# Side-chain substitutions in a nanobody designed against an Asp23 family protein

The target is an Asp23 family protein from Eubacteriales.

Target sequence: MSNIDTSSGNIMIEDQVIVGYVTEEVQKIEGVSRMLSSISDSFSKNILGRDSGMNGVRITRDGNNITINIHIIVYYGINIPKISYEIQGAVKQTVEEYTGLTVDAVNIGIEGIDREK

Starting nanobody, numbered sequentially along the chain: QVQLQESGGGLVQAGGSLRLSCAASGRTFSINAMGWFRQAPGKEREFVATIWISVGVTYYTDSVKGRFTISRDNAKNTVYLQMNSLKPDDTAVYYCAASEDDDSGFGEESWYGYWGQGTQVTVSS

In silico complex, binder last:
């Protein structure tokens, strides 16, 4: 008798779907100018080299546990601890809610400052 | 108040590595960010890197991206600067700095209220 049900399909969610959720949430946060994918000058310095972190997002998996690494450009003058807590919270909540995975960490690197003036 | 003590400077050949340490003491619970500046002879002091202590978020000046890594050990109230692929142009006195502010002036010296005495880094060709 098979023990597999439709909930097993959720375990096989592709990284590209997760990157999409992360990108949408990060772009909503006031103070974020853009994801690294729109600026390629820092792309080659990614820890995983040429990983397809084109959006500035890289997913690392350990079973149903994931770590999300996010690289952003922020506006000058914003409160870094405040937006970092907002990003980490929103990303963890959204990804866990839509995918059922466990988000162990959301790591943030600021790769540049957007000076509007 | 807060006292900062750098260590780990020295002489190293181009292409080599060095790790600086900055130990904070005193009322360290009020520190939101710690970072590094450097001053080469005859030049203005310039920003190198910063880390926000509570969230671990990092930022680097362009000339050191991919070569330098800032990290923290909150249990020891210590911040590190791992410097790899060193170049003669990295020769400078390196200063640890700390800020109690939480806005985004972190690239400017005036944002940092506490400073170490500096440690010399010399990169020979």
């Amino acid at each position: 008798m098979s023990n597999i049900d439709t909930s097993s399909g959720n375990i096989m969610i592709e990284d590209q779907v997760i990157v999409g959720y992360v990108t949408e949430e990060v772009q909503k946060i006031e103070g974020v100018s853009r994801m690294l994918s729109s600026i390629s000058d820092s792309f080659s310095k990614n820890i995983l080299g040429r990983d397809s972190g084109m959006n500035g997002v890289r997913i690392t998996r350990d079973g149903n546990n994931i770590t999300i690494n996010i690289h952003i450009i922020v506006y000058y003058g914003i409160n870094i601890p405040k937006i970092s807590y907002e990003i980490q919270g929103a990303v963890k909540q959204t990804v866990e809610e839509y995918t059922g995975l466990t988000v162990d960490a959301v790591n943030i690197g600021i790769e540049g400052i957007d000076r509007e003036k | 108040q807060v006292q900062l003590q750098e260590s780990g400077g020295g002489l190293v050949q181009a292409g080599g590595s060095l790790r600086l340490s900055c130990a904070a003491s005193g009322r360290t619970f009020s520190i939101n960010a710690m970072g590094w500046f450097r001053q080469a002879p005859g030049k203005e002091r310039e920003f190198v890197a910063t880390i926000w202590i509570s969230v671990g978020v990092t930022y680097y000046t362009d000339s050191v991206k991919g070569r330098f890594t800032i990290s923290r050990d909150n249990a020891k109230n210590t911040v590190y600067l791992q410097m790899n692929s060193l170049k003669p142009d990295d020769t400078a006195v390196y200063y640890c700095a700390a800020s109690e502010d939480d806005d985004s002036g972190f690239g400017e010296e005036s944002w940092y209220g506490y400073w170490g005495q500096g440690t010399q880094v010399t990169v020979s060709s």

All structures and effects on binding are computed predictions, presumably reasonable guesses but not measurements.

## 1. Y59->E

The substitution Y59->E, in CDR2 of the starting template, is predicted to weaken binding greatly. The tyrosine rests on target I110 and I113, whereas the glutamate variant has no reliable placement on the target. A charged carboxylate is probably a poor cover for these hydrophobic residues.

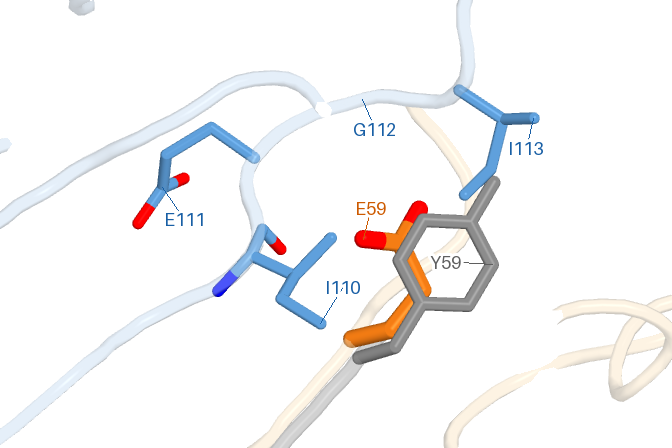
Y59->E near target I110 and I113, with the old side chain gray, the new one orange and target residues blue. Each close-up shows one of several predicted models, with close polar atoms joined by dashes; the text counts only contacts that most of the models share.

## 2. S104->E

In CDR3, S104->E leaves predicted binding about the same and is not kept. Serine hydrogen-bonds to the backbone of target G77. Glutamate still touches that residue but instead bonds to and lies against target Y76, apparently an even trade.

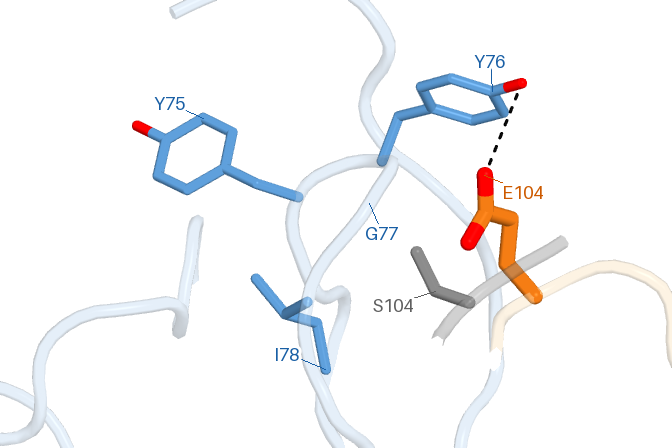
S104->E beside target Y76 and G77.

## 3. W52->F

W52->F in CDR2 is predicted to strengthen binding, and the variant becomes the template. Both rings contact target I80 and P81, so the differences lie elsewhere. Binder D102 gains a backbone hydrogen bond with target I80 and contact with P81, and binder F106 reaches target I110, although binder S104 loses its packing against target G77. The smaller ring may let CDR3 settle closer to the target helix.

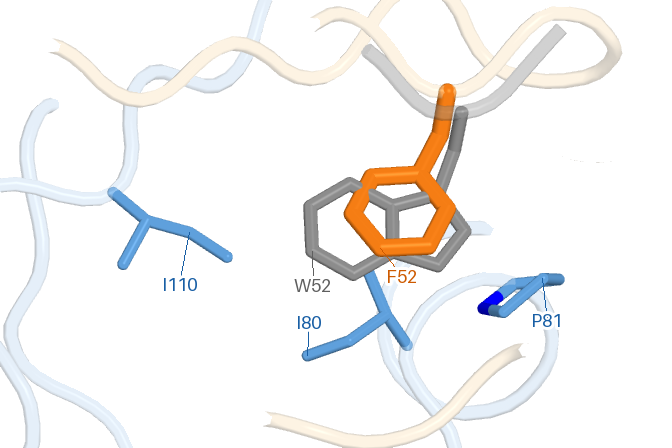
W52->F with target I80, P81 and I110.

## 4. D102->R, S104->T and F106->I

Together, D102->R, S104->T and F106->I are predicted to weaken binding sharply. In the template, these CDR3 residues hydrogen-bond to target G77, N79 and I80, and the phenylalanine covers target I80, I110 and I113. The variant yields no trustworthy complex, and the loss cannot be assigned to one substitution.

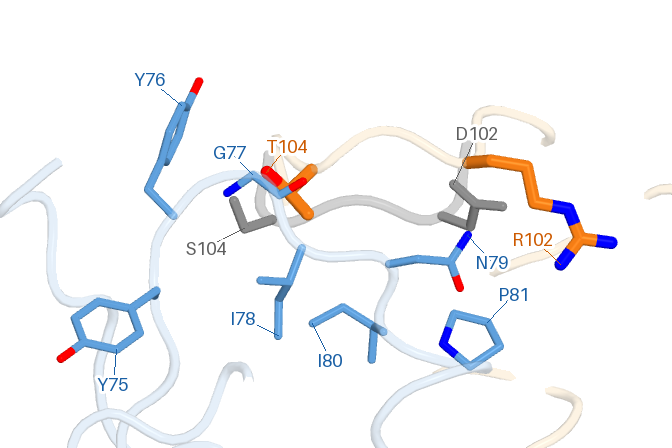
D102->R and S104->T overlaid on the template's pose, along target Y75 to P81.

## 5. F52->L, S54->T and V55->T

Much weaker binding is predicted for F52->L with S54->T and V55->T. Binder S54 only grazes target P81, but F52 and V55 together cover target I80, P81 and S84. Removing a ring and adding a hydroxyl may spoil this largely nonpolar fit, though the variant's position is too uncertain to tell.

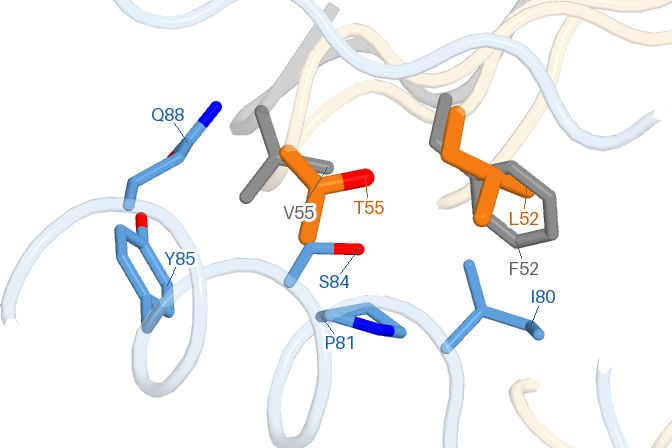
V55->T and F52->L overlaid on the template's pose, near target I80, P81, S84 and Q88.

## 6. Y59->L

On its own, Y59->L is predicted to weaken binding, so the template retains tyrosine. Leucine still meets target I110, but binder K65 loses its hydrogen bond to the target E111 backbone, while binder S104 and F106 part from target Y76 and I110, respectively. The larger tyrosine may help to seat the surrounding interface.

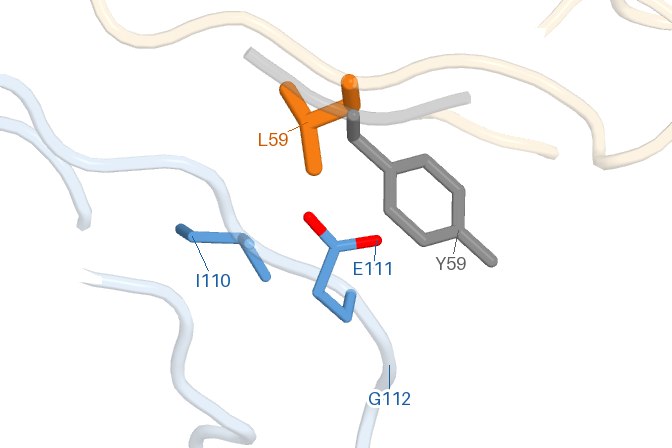
Y59->L beside target I110, E111 and G112.

## 7. F52->S

A large loss of predicted binding follows F52->S. Without the ring that lies on target I80 and P81, the nanobody no longer docks convincingly. Serine is probably too small and polar to cover these residues.

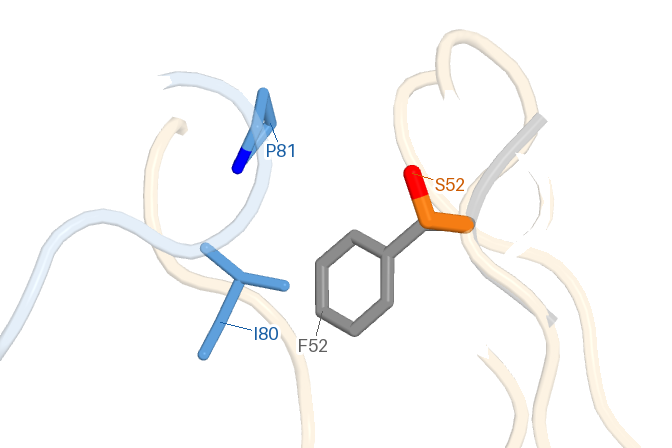
F52->S overlaid on the template's pose, facing target I80 and P81.

## 8. F52->L, Y59->S and S104->F

Combining F52->L, Y59->S and S104->F is predicted to weaken binding severely. The step takes aromatic rings away from target I80, P81 and I110, and removes the hydroxyl that bonds to target G77. Any of these could matter, and no dependable structure emerges to distinguish them.

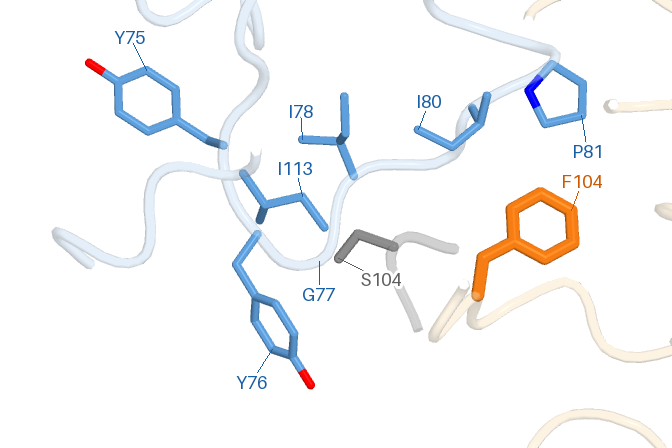
S104->F overlaid on the template's pose, near target Y76, G77, I80 and I113.

## 9. S104->Y

S104->Y alone gives far weaker predicted binding. Serine sits against target Y76 and I113 while bonding to the G77 backbone; with tyrosine, the binding geometry becomes uncertain. Since flexible glutamate is tolerated in step 2, the difficulty is more plausibly the rigid, bulky ring than length alone.

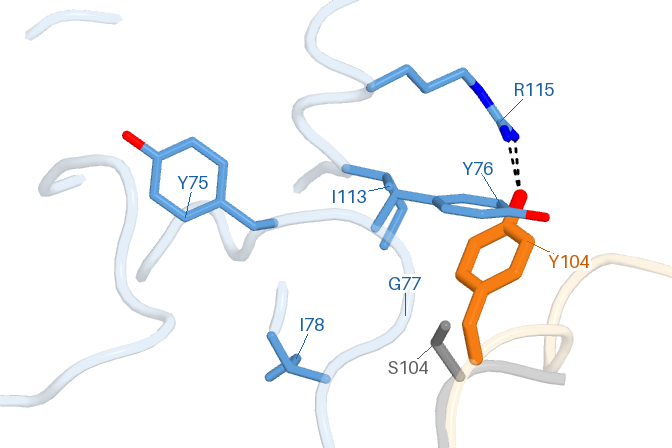
S104->Y among target Y76, G77, I113 and R115.

## 10. S54->E, S104->R and F106->L

The set S54->E, S104->R and F106->L is predicted to weaken binding and is discarded. Binder E54 finds no lasting partner. R104 touches target Y76 and I80 but lacks the bond to G77, and L106 keeps target I80 and I113 but not I110. Although binder Y59 gains target I113, binder D102 loses its hydrogen bonds to target N79 and I80. The loss of polar anchoring along CDR3 may explain the result.

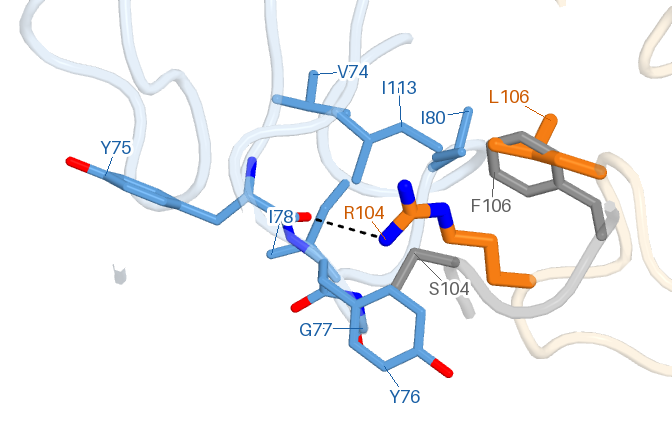
S104->R and F106->L with target Y76, G77, I80 and I113.

## 11. V57->T, Y59->L and G107->L

V57->T, Y59->L and G107->L are jointly predicted to strengthen binding, and all three enter the template. Threonine, similar in shape to valine, stays against target I108 and I110, gives up contact with I80 in this model, and adds a hydrogen bond to target S84. Binder L59 remains on target I110, which binder F106 leaves, and L107, like the glycine before it, makes no stable contact.

Because Y59->L alone is unfavorable in step 6, the new hydrogen bond is an attractive explanation. It is not isolated, however, and L107 could act through the shape of CDR3.

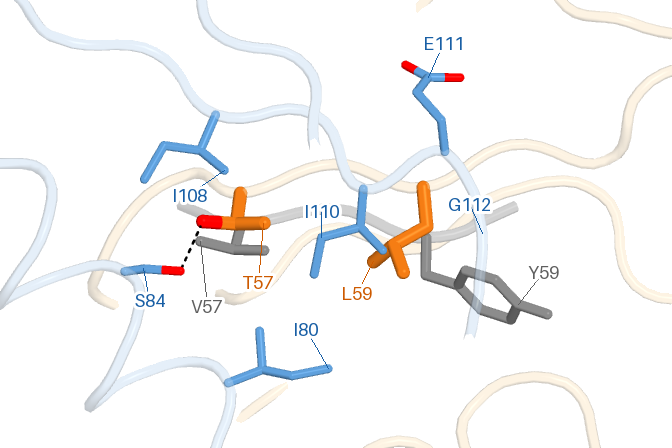
V57->T and Y59->L with target I80, S84, I108 and I110.

## 12. S104->T

Stronger binding is predicted for S104->T, which is carried forward. Threonine preserves the hydrogen bond to the target G77 backbone and the contacts with Y76 and I113, and it also reaches target I78 and I80. Its extra methyl group seems to fill a small hydrophobic space without displacing the hydroxyl. This suggests that the loss in step 4 owes more to the other two substitutions, although the templates differ.

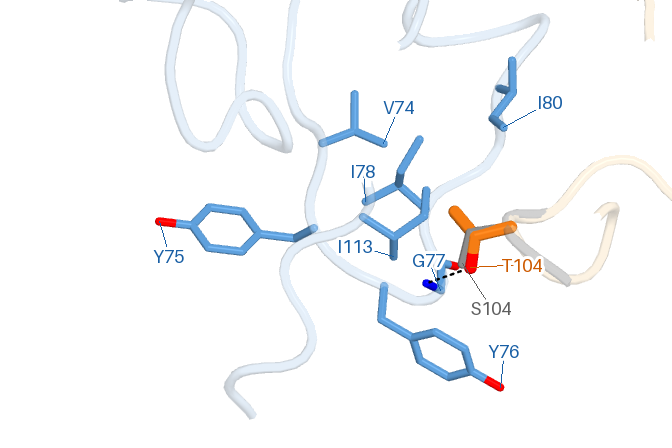
S104->T among target Y76, G77, I78, I80 and I113.

## 13. F52->W

The reversion F52->W is predicted to weaken binding. Tryptophan contacts target I80 and P81 as phenylalanine does, but binder V55 loses touch with target P81. In line with step 3, the larger ring may hold neighboring residues away from the target.

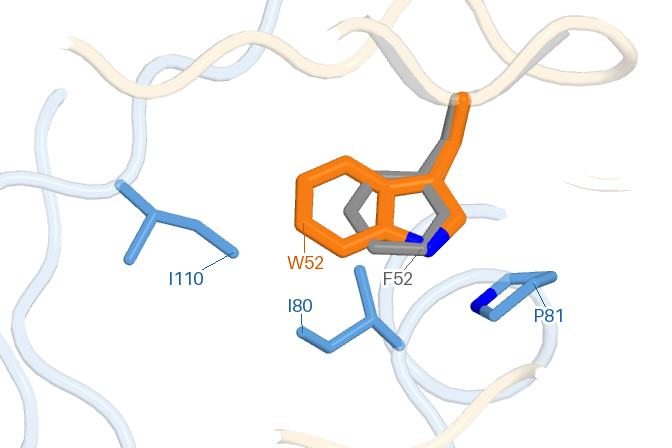
F52->W with target I80, P81 and I110.

## 14. F52->G

With F52->G, predicted binding falls steeply. Glycine offers no side chain to target I80 and P81, and no well-defined complex results. As with serine, lost hydrophobic cover is the likely cause, perhaps compounded by a looser backbone.

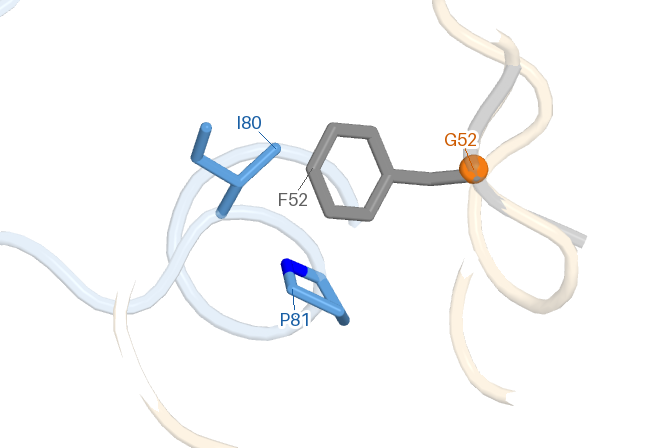
F52->G overlaid on the template's pose, facing target I80 and P81.

## 15. T58->V

T58->V makes no appreciable difference to predicted binding, and the template keeps threonine. Either residue pairs with target I108 and I110 through backbone hydrogen bonds, which presumably explains why the side-chain hydroxyl is dispensable.

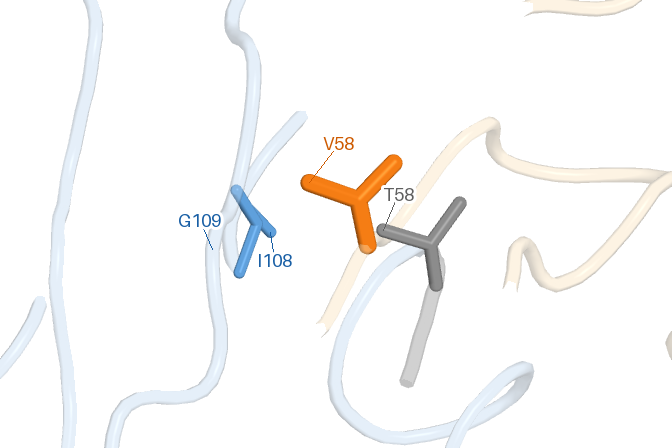
T58->V alongside target I108 and G109.

## 16. D102->S

Predicted binding is essentially unchanged by D102->S, which is not adopted. Serine loses the hydrogen bond and packing with target N79 but retains the backbone bond to target I80 and contact with P81. The aspartate's interaction with N79 therefore appears to contribute little.

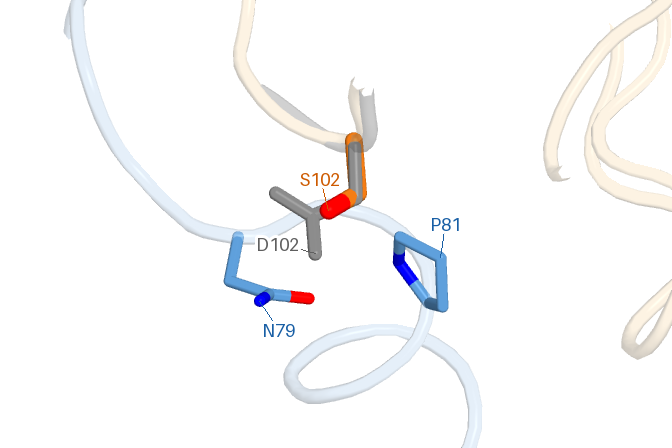
D102->S beside target N79 and P81.

## The final design and what the target favors

The best design is the template from step 12, carrying W52->F, V57->T, Y59->L, S104->T and G107->L. It is predicted to bind far more strongly than the starting nanobody, and its interface is modelled with confidence.

Final sequence: QVQLQESGGGLVQAGGSLRLSCAASGRTFSINAMGWFRQAPGKEREFVATIFISVGTTLYTDSVKGRFTISRDNAKNTVYLQMNSLKPDDTAVYYCAASEDDDTGFLEESWYGYWGQGTQVTVSS

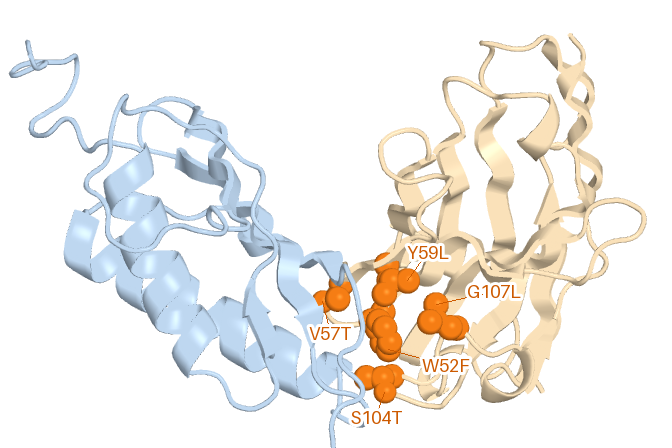
The final complex, with the target pale blue, the binder pale orange and side chains that differ from the start as orange spheres.

The predictions favor a binder that covers the hydrophobic target residues I80, P81, I108, I110 and I113 and places hydrogen bonds around them. In CDR2, position 52 does best with phenylalanine: tryptophan is poorer, and serine and glycine are far poorer. Binder V55 lies along the target helix, and threonine at 57 combines packing with a bond to target S84, though its benefit is seen only in combination. Position 58 works through its backbone and accepts threonine or valine. Position 59 favors a hydrophobic side chain over target I110, with tyrosine ahead of leucine when compared directly, while framework K65 forms a salt bridge with target E111.

In CDR3, the predictions favor threonine at 104, which offers a hydroxyl to target G77 and packing to I78 and I80. Position 102 keeps its backbone bond with either aspartate or serine. Binder F106 covers target I80 and I113, and its replacements appear only in unfavorable combinations, so its own importance is unresolved. The clearest choices to avoid, on these predictions, are a very small residue at 52, glutamate at 59 and a bulky aromatic ring at 104.